# Minibinder against the antitoxin SocA-like Panacea domain-containing protein from Lactobacillaceae

Target sequence: MVPTEGALLADLQRYNPYFRQFTYSDTVADFVDTLTILQSLDAVDVAAYLHRTIKPRLTSFTLQKVLYFVYAEYLTKFGVPPFRANFVAFDNGPVEKDVYRLRKWQEHSLDDNYHFEEKVIGSPHEDLIPFITDVYAEYGEHFRDMNDEAQNLTHRPGTPWSEARQHGQNTPITETAIIERHRFEQI

Starting binder sequence: SIEALMRRVAADIVAEVKRRAPGIEVEVEPFTAPDGRRLFLVFTRDLDAPGAEEEPPSKRIIPFPKR

In silico complex, binder last:
């Protein structure tokens, strides 16, 4: 019987809480393949994909929420980020800085960006496509509801955003904070 | 010995990451679970990410390879 990902990791986490910080890869090759994609796939590529493919078209605020939750869900499940990103704790929630700068100054620059498809389709990271679809479907209208402060999942106590805000405005939201605290903003 | 083989595989993992993902800092620690299952604790840091020097590394388990 070949052990599954859940069996080994779950057994270790039950044995010692230290292992709650860990995620799992089946093989070295799978892990390294994912890392090489991460070096080439960045937040702007993913944001362009979301911008072009999700209907009705996402506002800049909703786009940032979807981008963040895709990142956080993937990171907490697989232990590596799905793409390169720098999220910071803006007043309304986590914001990816490169996407923010691009949307602020070049509103239509995402329309012609197909780098996500060029890098992901046919690669070991192609499973990111259905993953994005599943995250978007899971949260549904919650992504748009979060524009209302009272319904903003990221502002719940203990979340990565809430923890970062204790250290000041625009404080970086770290991978560790997401791994440890994303559960508090999940539905 | 199995311990020597595990250390050699750990070094191979580090070399492969450095070769294929040079912007990623990596450390690999061989580990034997309490039930005897052998694995690697893999710690990575993206050196090109903002704030990388102040952030703890990402942590991953990779089981000892099967034939």
């Amino acid at each position: 019987m070949v052990p599954t990902e859940g069996a080994l990791l779950a057994d270790l986490q039950r044995y010692n809480p230290y292992f709650r910080q860990f995620t799992y890869s089946d093989t070295v090759a799978d892990f390294v393949d994912t890392l090489t994609i991460l070096q080439s796939l960045d937040a702007v590529d993913v944001a362009a994909y979301l911008h072009r493919t999700i209907k009705p078209r996402l506002t800049s605020f909703t786009l940032q929420k979807v981008l963040y939750f895709v990142y956080a869900e993937y990171l907490t499940k697989f232990g590596v980020p799905p793409f390169r990103a720098n999220f910071v704790a803006f007043d309304n929630g986590p914001v990816e800085k490169d996407v923010y700068r691009l949307r602020k100054w070049q509103e239509h620059s995402l329309d012609d960006n197909y780098h996500f498809e060029e890098k992901v389709i046919g690669s070991p990271h192609e499973d990111l496509i259905p993953f994005i679809t599943d995250v978007y479907a899971e949260y549904g209208e919650h992504f748009r509801d979060m524009n209302d402060e009272a319904q903003n999942l990221t502002h719940r106590p203990g979340t990565p955003w809430s923890e970062a805000r204790q250290h000041g405005q625009n404080t970086p939201i770290t991978e560790t904070a997401i791994i440890e605290r994303h559960r508090f903003e999940q539905i | 010995s199995i311990e020597a083989l595990m250390r050699r595989v750990a070094a191979d993992i580090v070399a492969e990451v450095k070769r294929r993902a040079p912007g990623i800092e990596v450390e690999v620690e061989p580990f034997t679970a309490p039930d005897g299952r052998r694995l690697f604790l893999v710690f990575t840091r993206d050196l090109d990410a903002p704030g990388a020097e102040e952030e703890p590394p990402s942590k991953r388990i990779i089981p000892f390879p099967k034939r």

All structures and binding outcomes below come from computational prediction, and none has been measured in an experiment.

## The loop after the binder's helix and the nearby strands

The first mutant, G23T, changes a loop glycine that only grazes the target's Gln39. The predicted effect is neutral, so the starting design remains the baseline. Threonine also makes only marginal contact with Gln39, while binder Val17 and Ile61 lose their packing on the target's Leu35 and Tyr24, respectively.

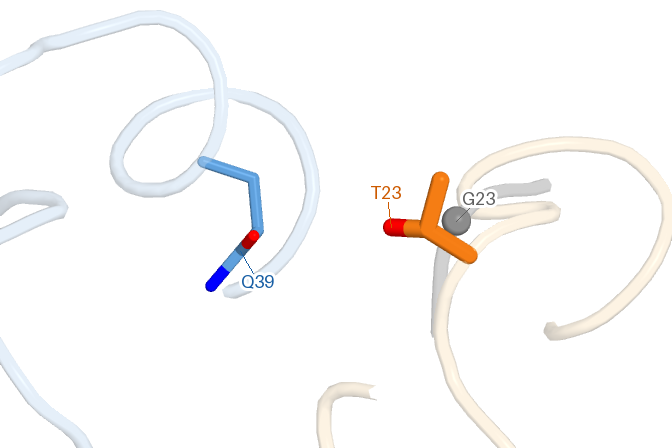
G23T beside the target's Gln39, with the old side chain in gray, the new one in orange and target residues in blue. The close-ups each come from a single predicted structure, whose polar contacts are dashed; the text follows the consensus of the predictions, so the two can differ.

P22I replaces the neighboring proline, which likewise just brushes the target's Gln39. The mutant comes out level in the prediction and is not kept. Its placement on the target is uncertain, so no contacts can be assigned to the isoleucine.

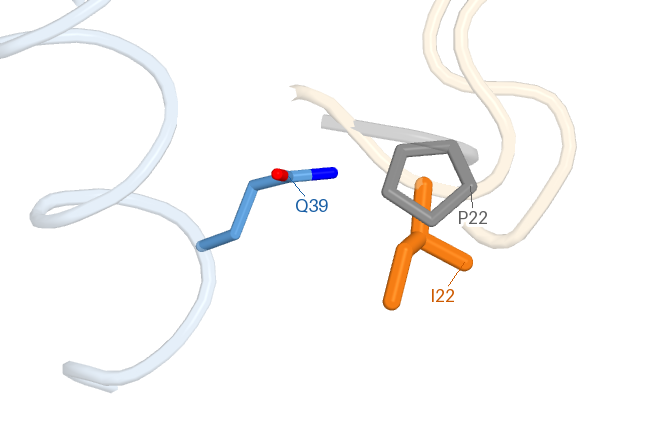
P22I with the target's Gln39.

In the binder's third strand, I62L alters a residue lying against the target's Thr27, Val28 and Phe31. Affinity is expected to stay about the same, and the baseline stands. Leucine keeps Val28 and Phe31 and trades Thr27 for Ser25, while binder Leu41 picks up the target's Phe19. The two similarly sized aliphatic side chains appear interchangeable here.

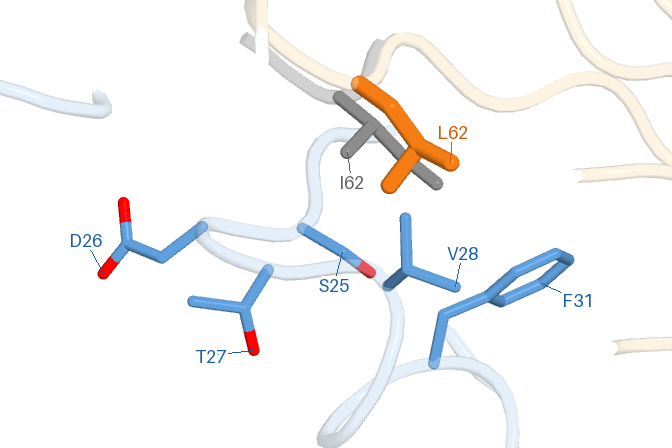
I62L with target residues Ser25 through Val28 and Phe31.

I24F sits in the first strand, where isoleucine makes only glancing contact with the target's Gln39. This substitution is expected to enhance affinity and enters the baseline. The ring rests on the target's Leu35, Leu38 and Gln39, probably covering a hydrophobic helix surface that isoleucine cannot reach. The backbone of binder Gly23 now hydrogen-bonds to Gln39, and binder Val26 takes over from Thr44 in contacting the target's Phe31.

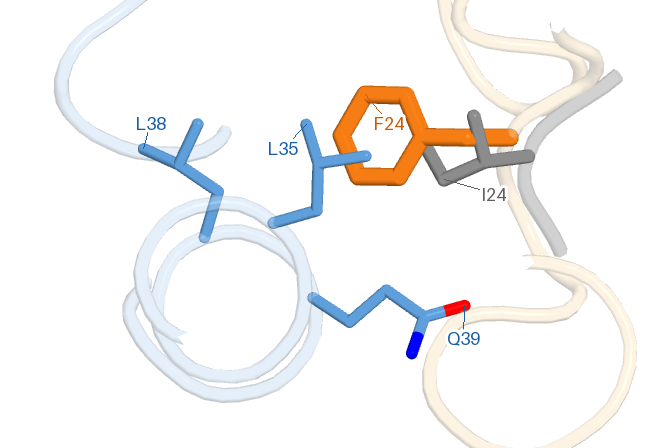
I24F with the target's Leu35, Leu38 and Gln39.

## The third strand and the flanking loops

Binder Ile61 packs against the target's Phe22 and forms backbone hydrogen bonds with its Thr23 and Ser25, pairing the two chains as in a β-sheet. With I61F, the modelled interface deteriorates, and isoleucine stays. The backbone bonds survive, but the ring contacts the target's Leu9, Leu12 and Tyr24 instead of Phe22, and binder Arg60 loses its packing and hydrogen bond with Tyr24. The larger side chain may disturb the fit of the paired strands despite finding new hydrophobic partners.

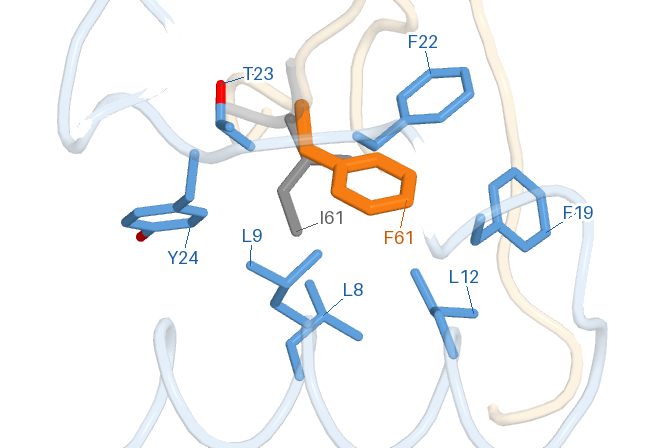
I61F with the target's Leu8, Leu9, Leu12, Phe19, Phe22, Thr23 and Tyr24.

I62Y returns to the isoleucine that contacts the target's Thr27, Val28 and Phe31. It is computed to be strongly unfavorable and is dropped. The model finds no reliable binding arrangement. Since leucine is tolerated, the site may suit a medium aliphatic group but lack room for a hydroxyl-bearing ring.

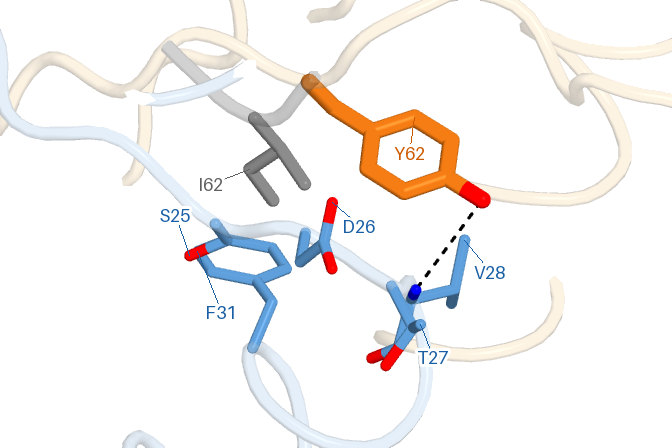
I62Y with target residues Ser25 through Val28 and Phe31.

In the loop leading into the third strand, P56Q replaces a proline resting on the target's Thr176. The prediction shows essentially no change, and the baseline keeps proline. Glutamine hardly reaches Thr176, while binder Ala21 and Asp48 gain contacts with the target's Thr36 and Arg84, respectively. Either the proline's contact matters little or these gains offset its loss.

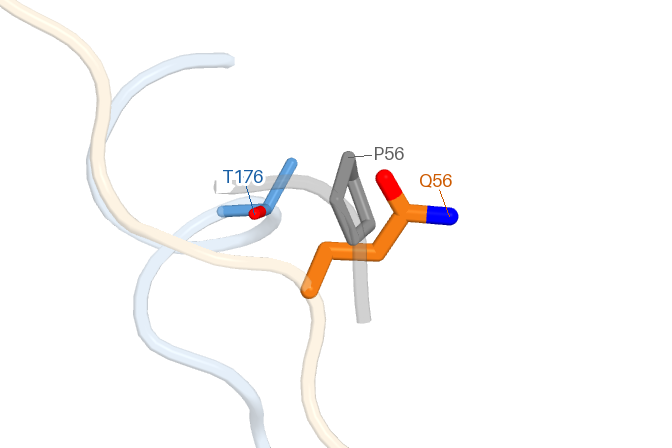
P56Q with the target's Thr176.

A21Y changes the alanine just past the binder's helix, which sits against the target's Leu35. The mutant comes out far behind in the prediction and is discarded. No dependable model of the complex emerges, though a plausible explanation is that tyrosine cannot fit where a methyl group meets the target's helix.

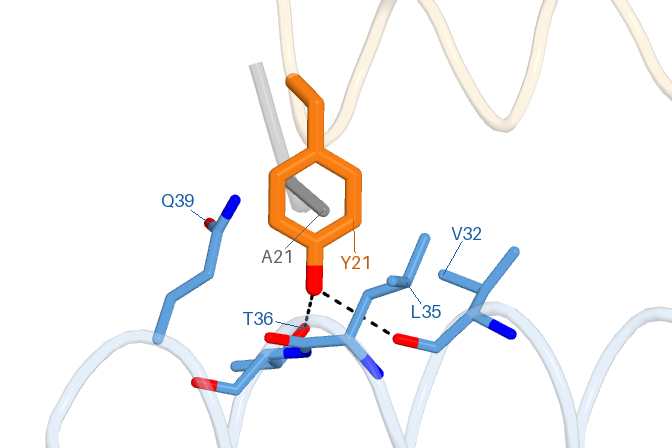
A21Y with the target's Val32, Leu35, Thr36 and Gln39.

R60Y replaces a well-connected residue of the third strand. The arginine packs against the target's Thr23, Tyr24, Ser25 and Phe31, and hydrogen-bonds to Ser25 and the backbones of Tyr24 and Phe78. The modelled interface improves greatly, and R60Y joins I24F in the baseline.

Tyrosine lies against the target's Thr23, Phe31 and Val80 without those hydrogen bonds. Binder Ile13 and Thr44 also gain contact with Phe31, and Ala21 with the target's Thr36, although Val26 loses Phe31 and Lys59 loses a backbone bond to the target's Thr23. An aromatic ring probably suits this largely nonpolar site better than a flexible, charged side chain that is costly to bury.

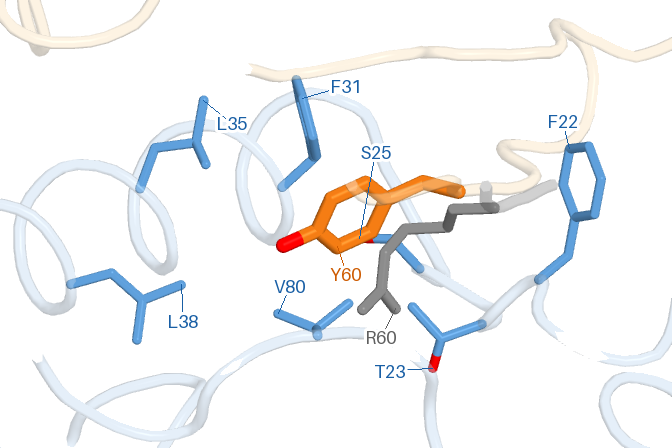
R60Y with the target's Phe22, Thr23, Ser25, Phe31, Leu35, Leu38 and Val80.

## The second strand and contacts with the target's helices

In the second strand, binder Arg37 packs on the target's Leu8 and forms a salt bridge with its Asp11. The predicted effect of R37F is strongly negative, so arginine is retained. The mutant cannot be positioned with confidence. Phenylalanine necessarily gives up the salt bridge, which may matter all the more because binder Asp35 also lies near Asp11, with the same negative charge.

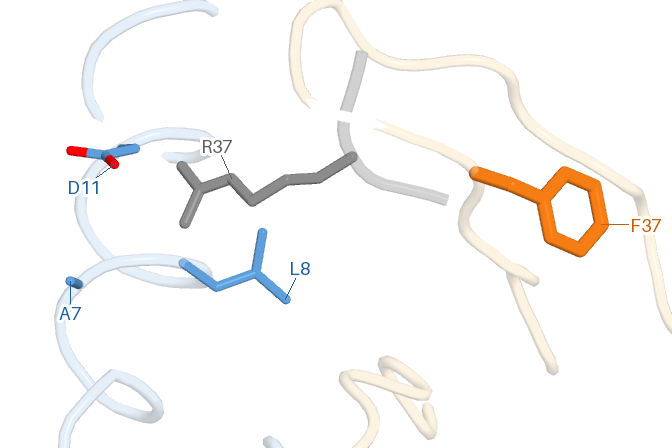
R37F, laid onto the baseline's pose, with the target's Ala7, Leu8 and Asp11.

A21L revisits the loop alanine, which now contacts both Leu35 and Thr36 of the target. It is expected to reduce affinity sharply and is not carried forward. Leucine touches the same residues, and binder Tyr60 gains Leu35, but the surrounding contacts loosen. Binder Glu16 loses the target's Val32, Arg20 loses Thr36, and Gly23 loses its backbone bond to Gln39. As suspected for tyrosine, the extra bulk may wedge the two helices apart.

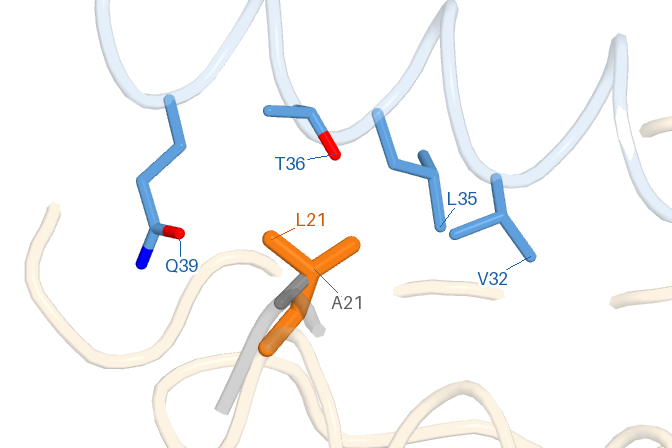
A21L with the target's Val32, Leu35, Thr36 and Gln39.

V42L lengthens a second-strand side chain that rests on the target's Phe31. The substitution is computed to be neutral, leaving the baseline as it is. Leucine keeps that contact, binder Val26 replaces Ile13 against the same ring, and binder Lys66 forms a salt bridge with the target's Glu5. The packing around Phe31 seems to rearrange without net benefit.

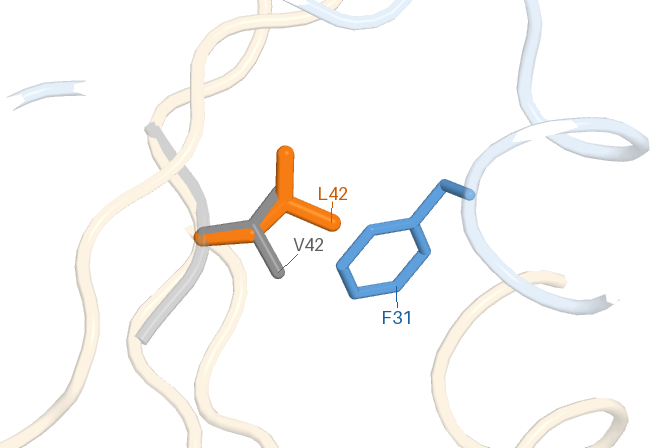
V42L with the target's Phe31.

A21K puts a long, charged side chain in place of the alanine against the target's Leu35 and Thr36. The predicted effect is heavily negative, and alanine stays. Although this mutant has no trustworthy bound structure, aromatic, aliphatic and charged replacements all fare badly here, which points to size as the shared problem.

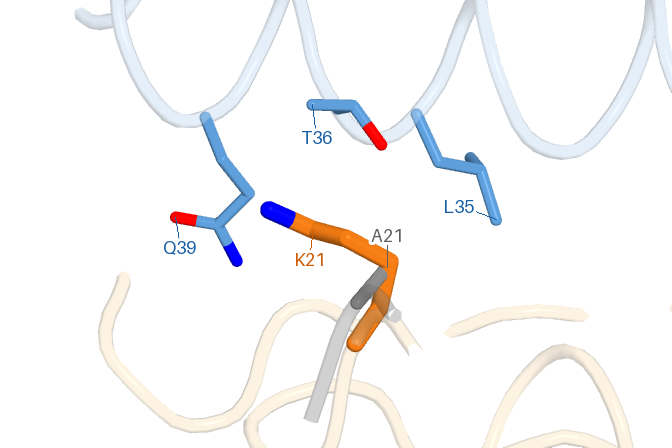
A21K with the target's Leu35, Thr36 and Gln39.

## The third strand and the polar rim

Binder Pro63, in the third strand, contacts the target's Tyr24 and Asp26. P63Y comes out about even in the prediction and is not adopted. Tyrosine keeps Tyr24 and reaches the target's Leu8 instead of Asp26. Meanwhile, binder Leu39 loses Leu8, Arg37 loses its salt bridge with the target's Asp11, and Asp35 is no longer close to that like charge. Gains and losses may cancel, and the result cautions against attributing the R37F outcome to the salt bridge alone.

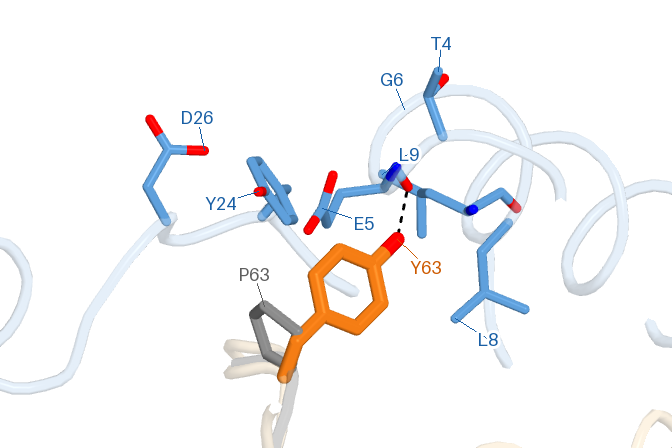
P63Y with the target's Thr4, Glu5, Gly6, Leu8, Leu9, Tyr24 and Asp26.

G23T is tested on the I24F/R60Y baseline, where the glycine's backbone hydrogen-bonds to the target's Gln39. The mutant comes out ahead in the prediction and becomes the baseline. Threonine packs against Gln39 and hydrogen-bonds to both it and the target's Arg84, while binder Pro50 gains contact with the target's Asn86. The same substitution is neutral in the starting design, so the intervening changes presumably bring the loop within reach of these polar partners. Neighboring Phe24 is a likely contributor, but no mutant separates its role from that of Tyr60.

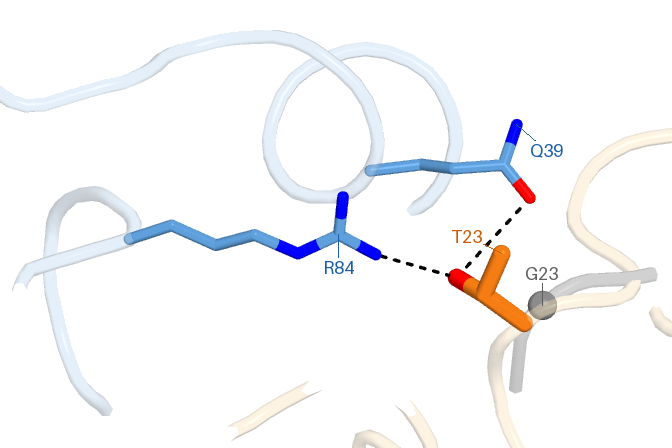
G23T with the target's Gln39 and Arg84.

Y60I exchanges the ring lying against the target's Thr23, Phe31 and Val80 for a branched aliphatic group. The modelled interface deteriorates severely, so tyrosine remains. Isoleucine contacts the target's Tyr24, Ser25 and Gly79 instead. Among other shifts, binder Ile13 gives way to Val26 on the target's Phe31, and Thr44 loses the target's Leu35. Together with the arginine result, this suggests that hydrophobicity alone is insufficient and that the site favors a broad ring able to span Phe31 and Val80.

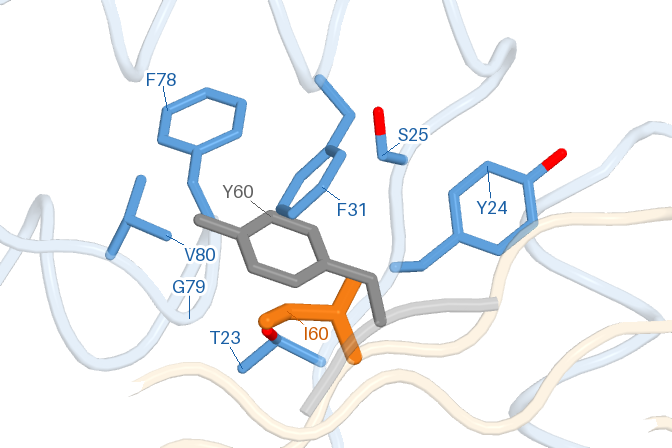
Y60I with the target's Thr23, Tyr24, Ser25, Phe31, Phe78, Gly79 and Val80.

E55N lies in the loop before the third strand. The glutamate hydrogen-bonds to the target's Thr176 and to the backbones of Glu175 and Thr176, while packing against the like-charged Glu175. The substitution is computed to be favorable and is kept. Asparagine packs on Glu175 and hydrogen-bonds to it. Relief of charge repulsion probably outweighs the loss of the glutamate's bonds and of a salt bridge between binder Asp48 and the target's Arg84.

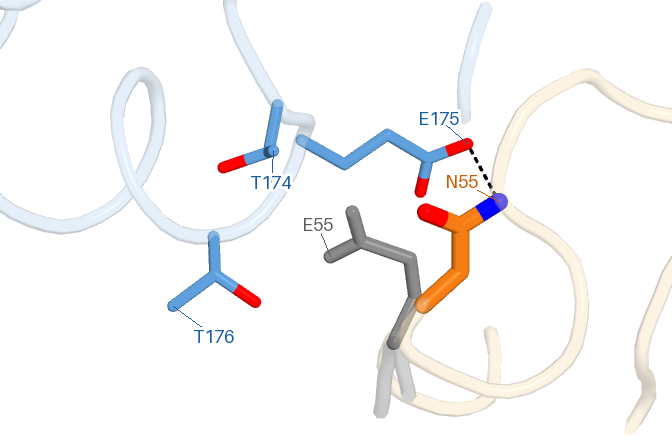
E55N with the target's Thr174, Glu175 and Thr176.

## The complete interface

The best design is G23T/I24F/E55N/R60Y. It comes out far ahead of the starting binder in the prediction, and its interface is modelled with confidence.

Final binder sequence: SIEALMRRVAADIVAEVKRRAPTFEVEVEPFTAPDGRRLFLVFTRDLDAPGAEENPPSKYIIPFPKR

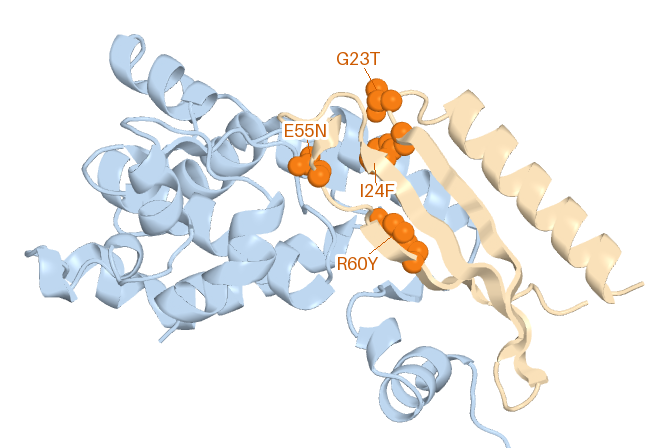
The whole final complex, with the target in pale blue, the binder in pale orange and the side chains that differ from the start as orange spheres.

The predictions favor a binder that pairs its third strand with the target's Thr23 and Ser25 and covers the adjacent hydrophobic surface. Tyrosine at binder position 60, against the target's Phe31 and Val80, gives the largest predicted gain, and phenylalanine at 24 suits the target's Leu35 and Leu38. Medium aliphatic side chains fit the surrounding positions: isoleucine at 61, isoleucine or leucine at 62, and valine or leucine at 42.

At the rim, the predictions favor arginine at binder position 37, near the target's Leu8 and Asp11, and neutral asparagine at 55, beside its Glu175. Threonine at 23 helps once the loop can reach the target's Gln39 and Arg84. The substitutions tried at binder positions 22, 56 and 63 make little computed difference.

The models argue against enlarging binder Ala21, placing aromatic rings at 37, 61 or 62, replacing the ring at 60 with isoleucine or arginine, and leaving an acidic side chain next to the target's Glu175.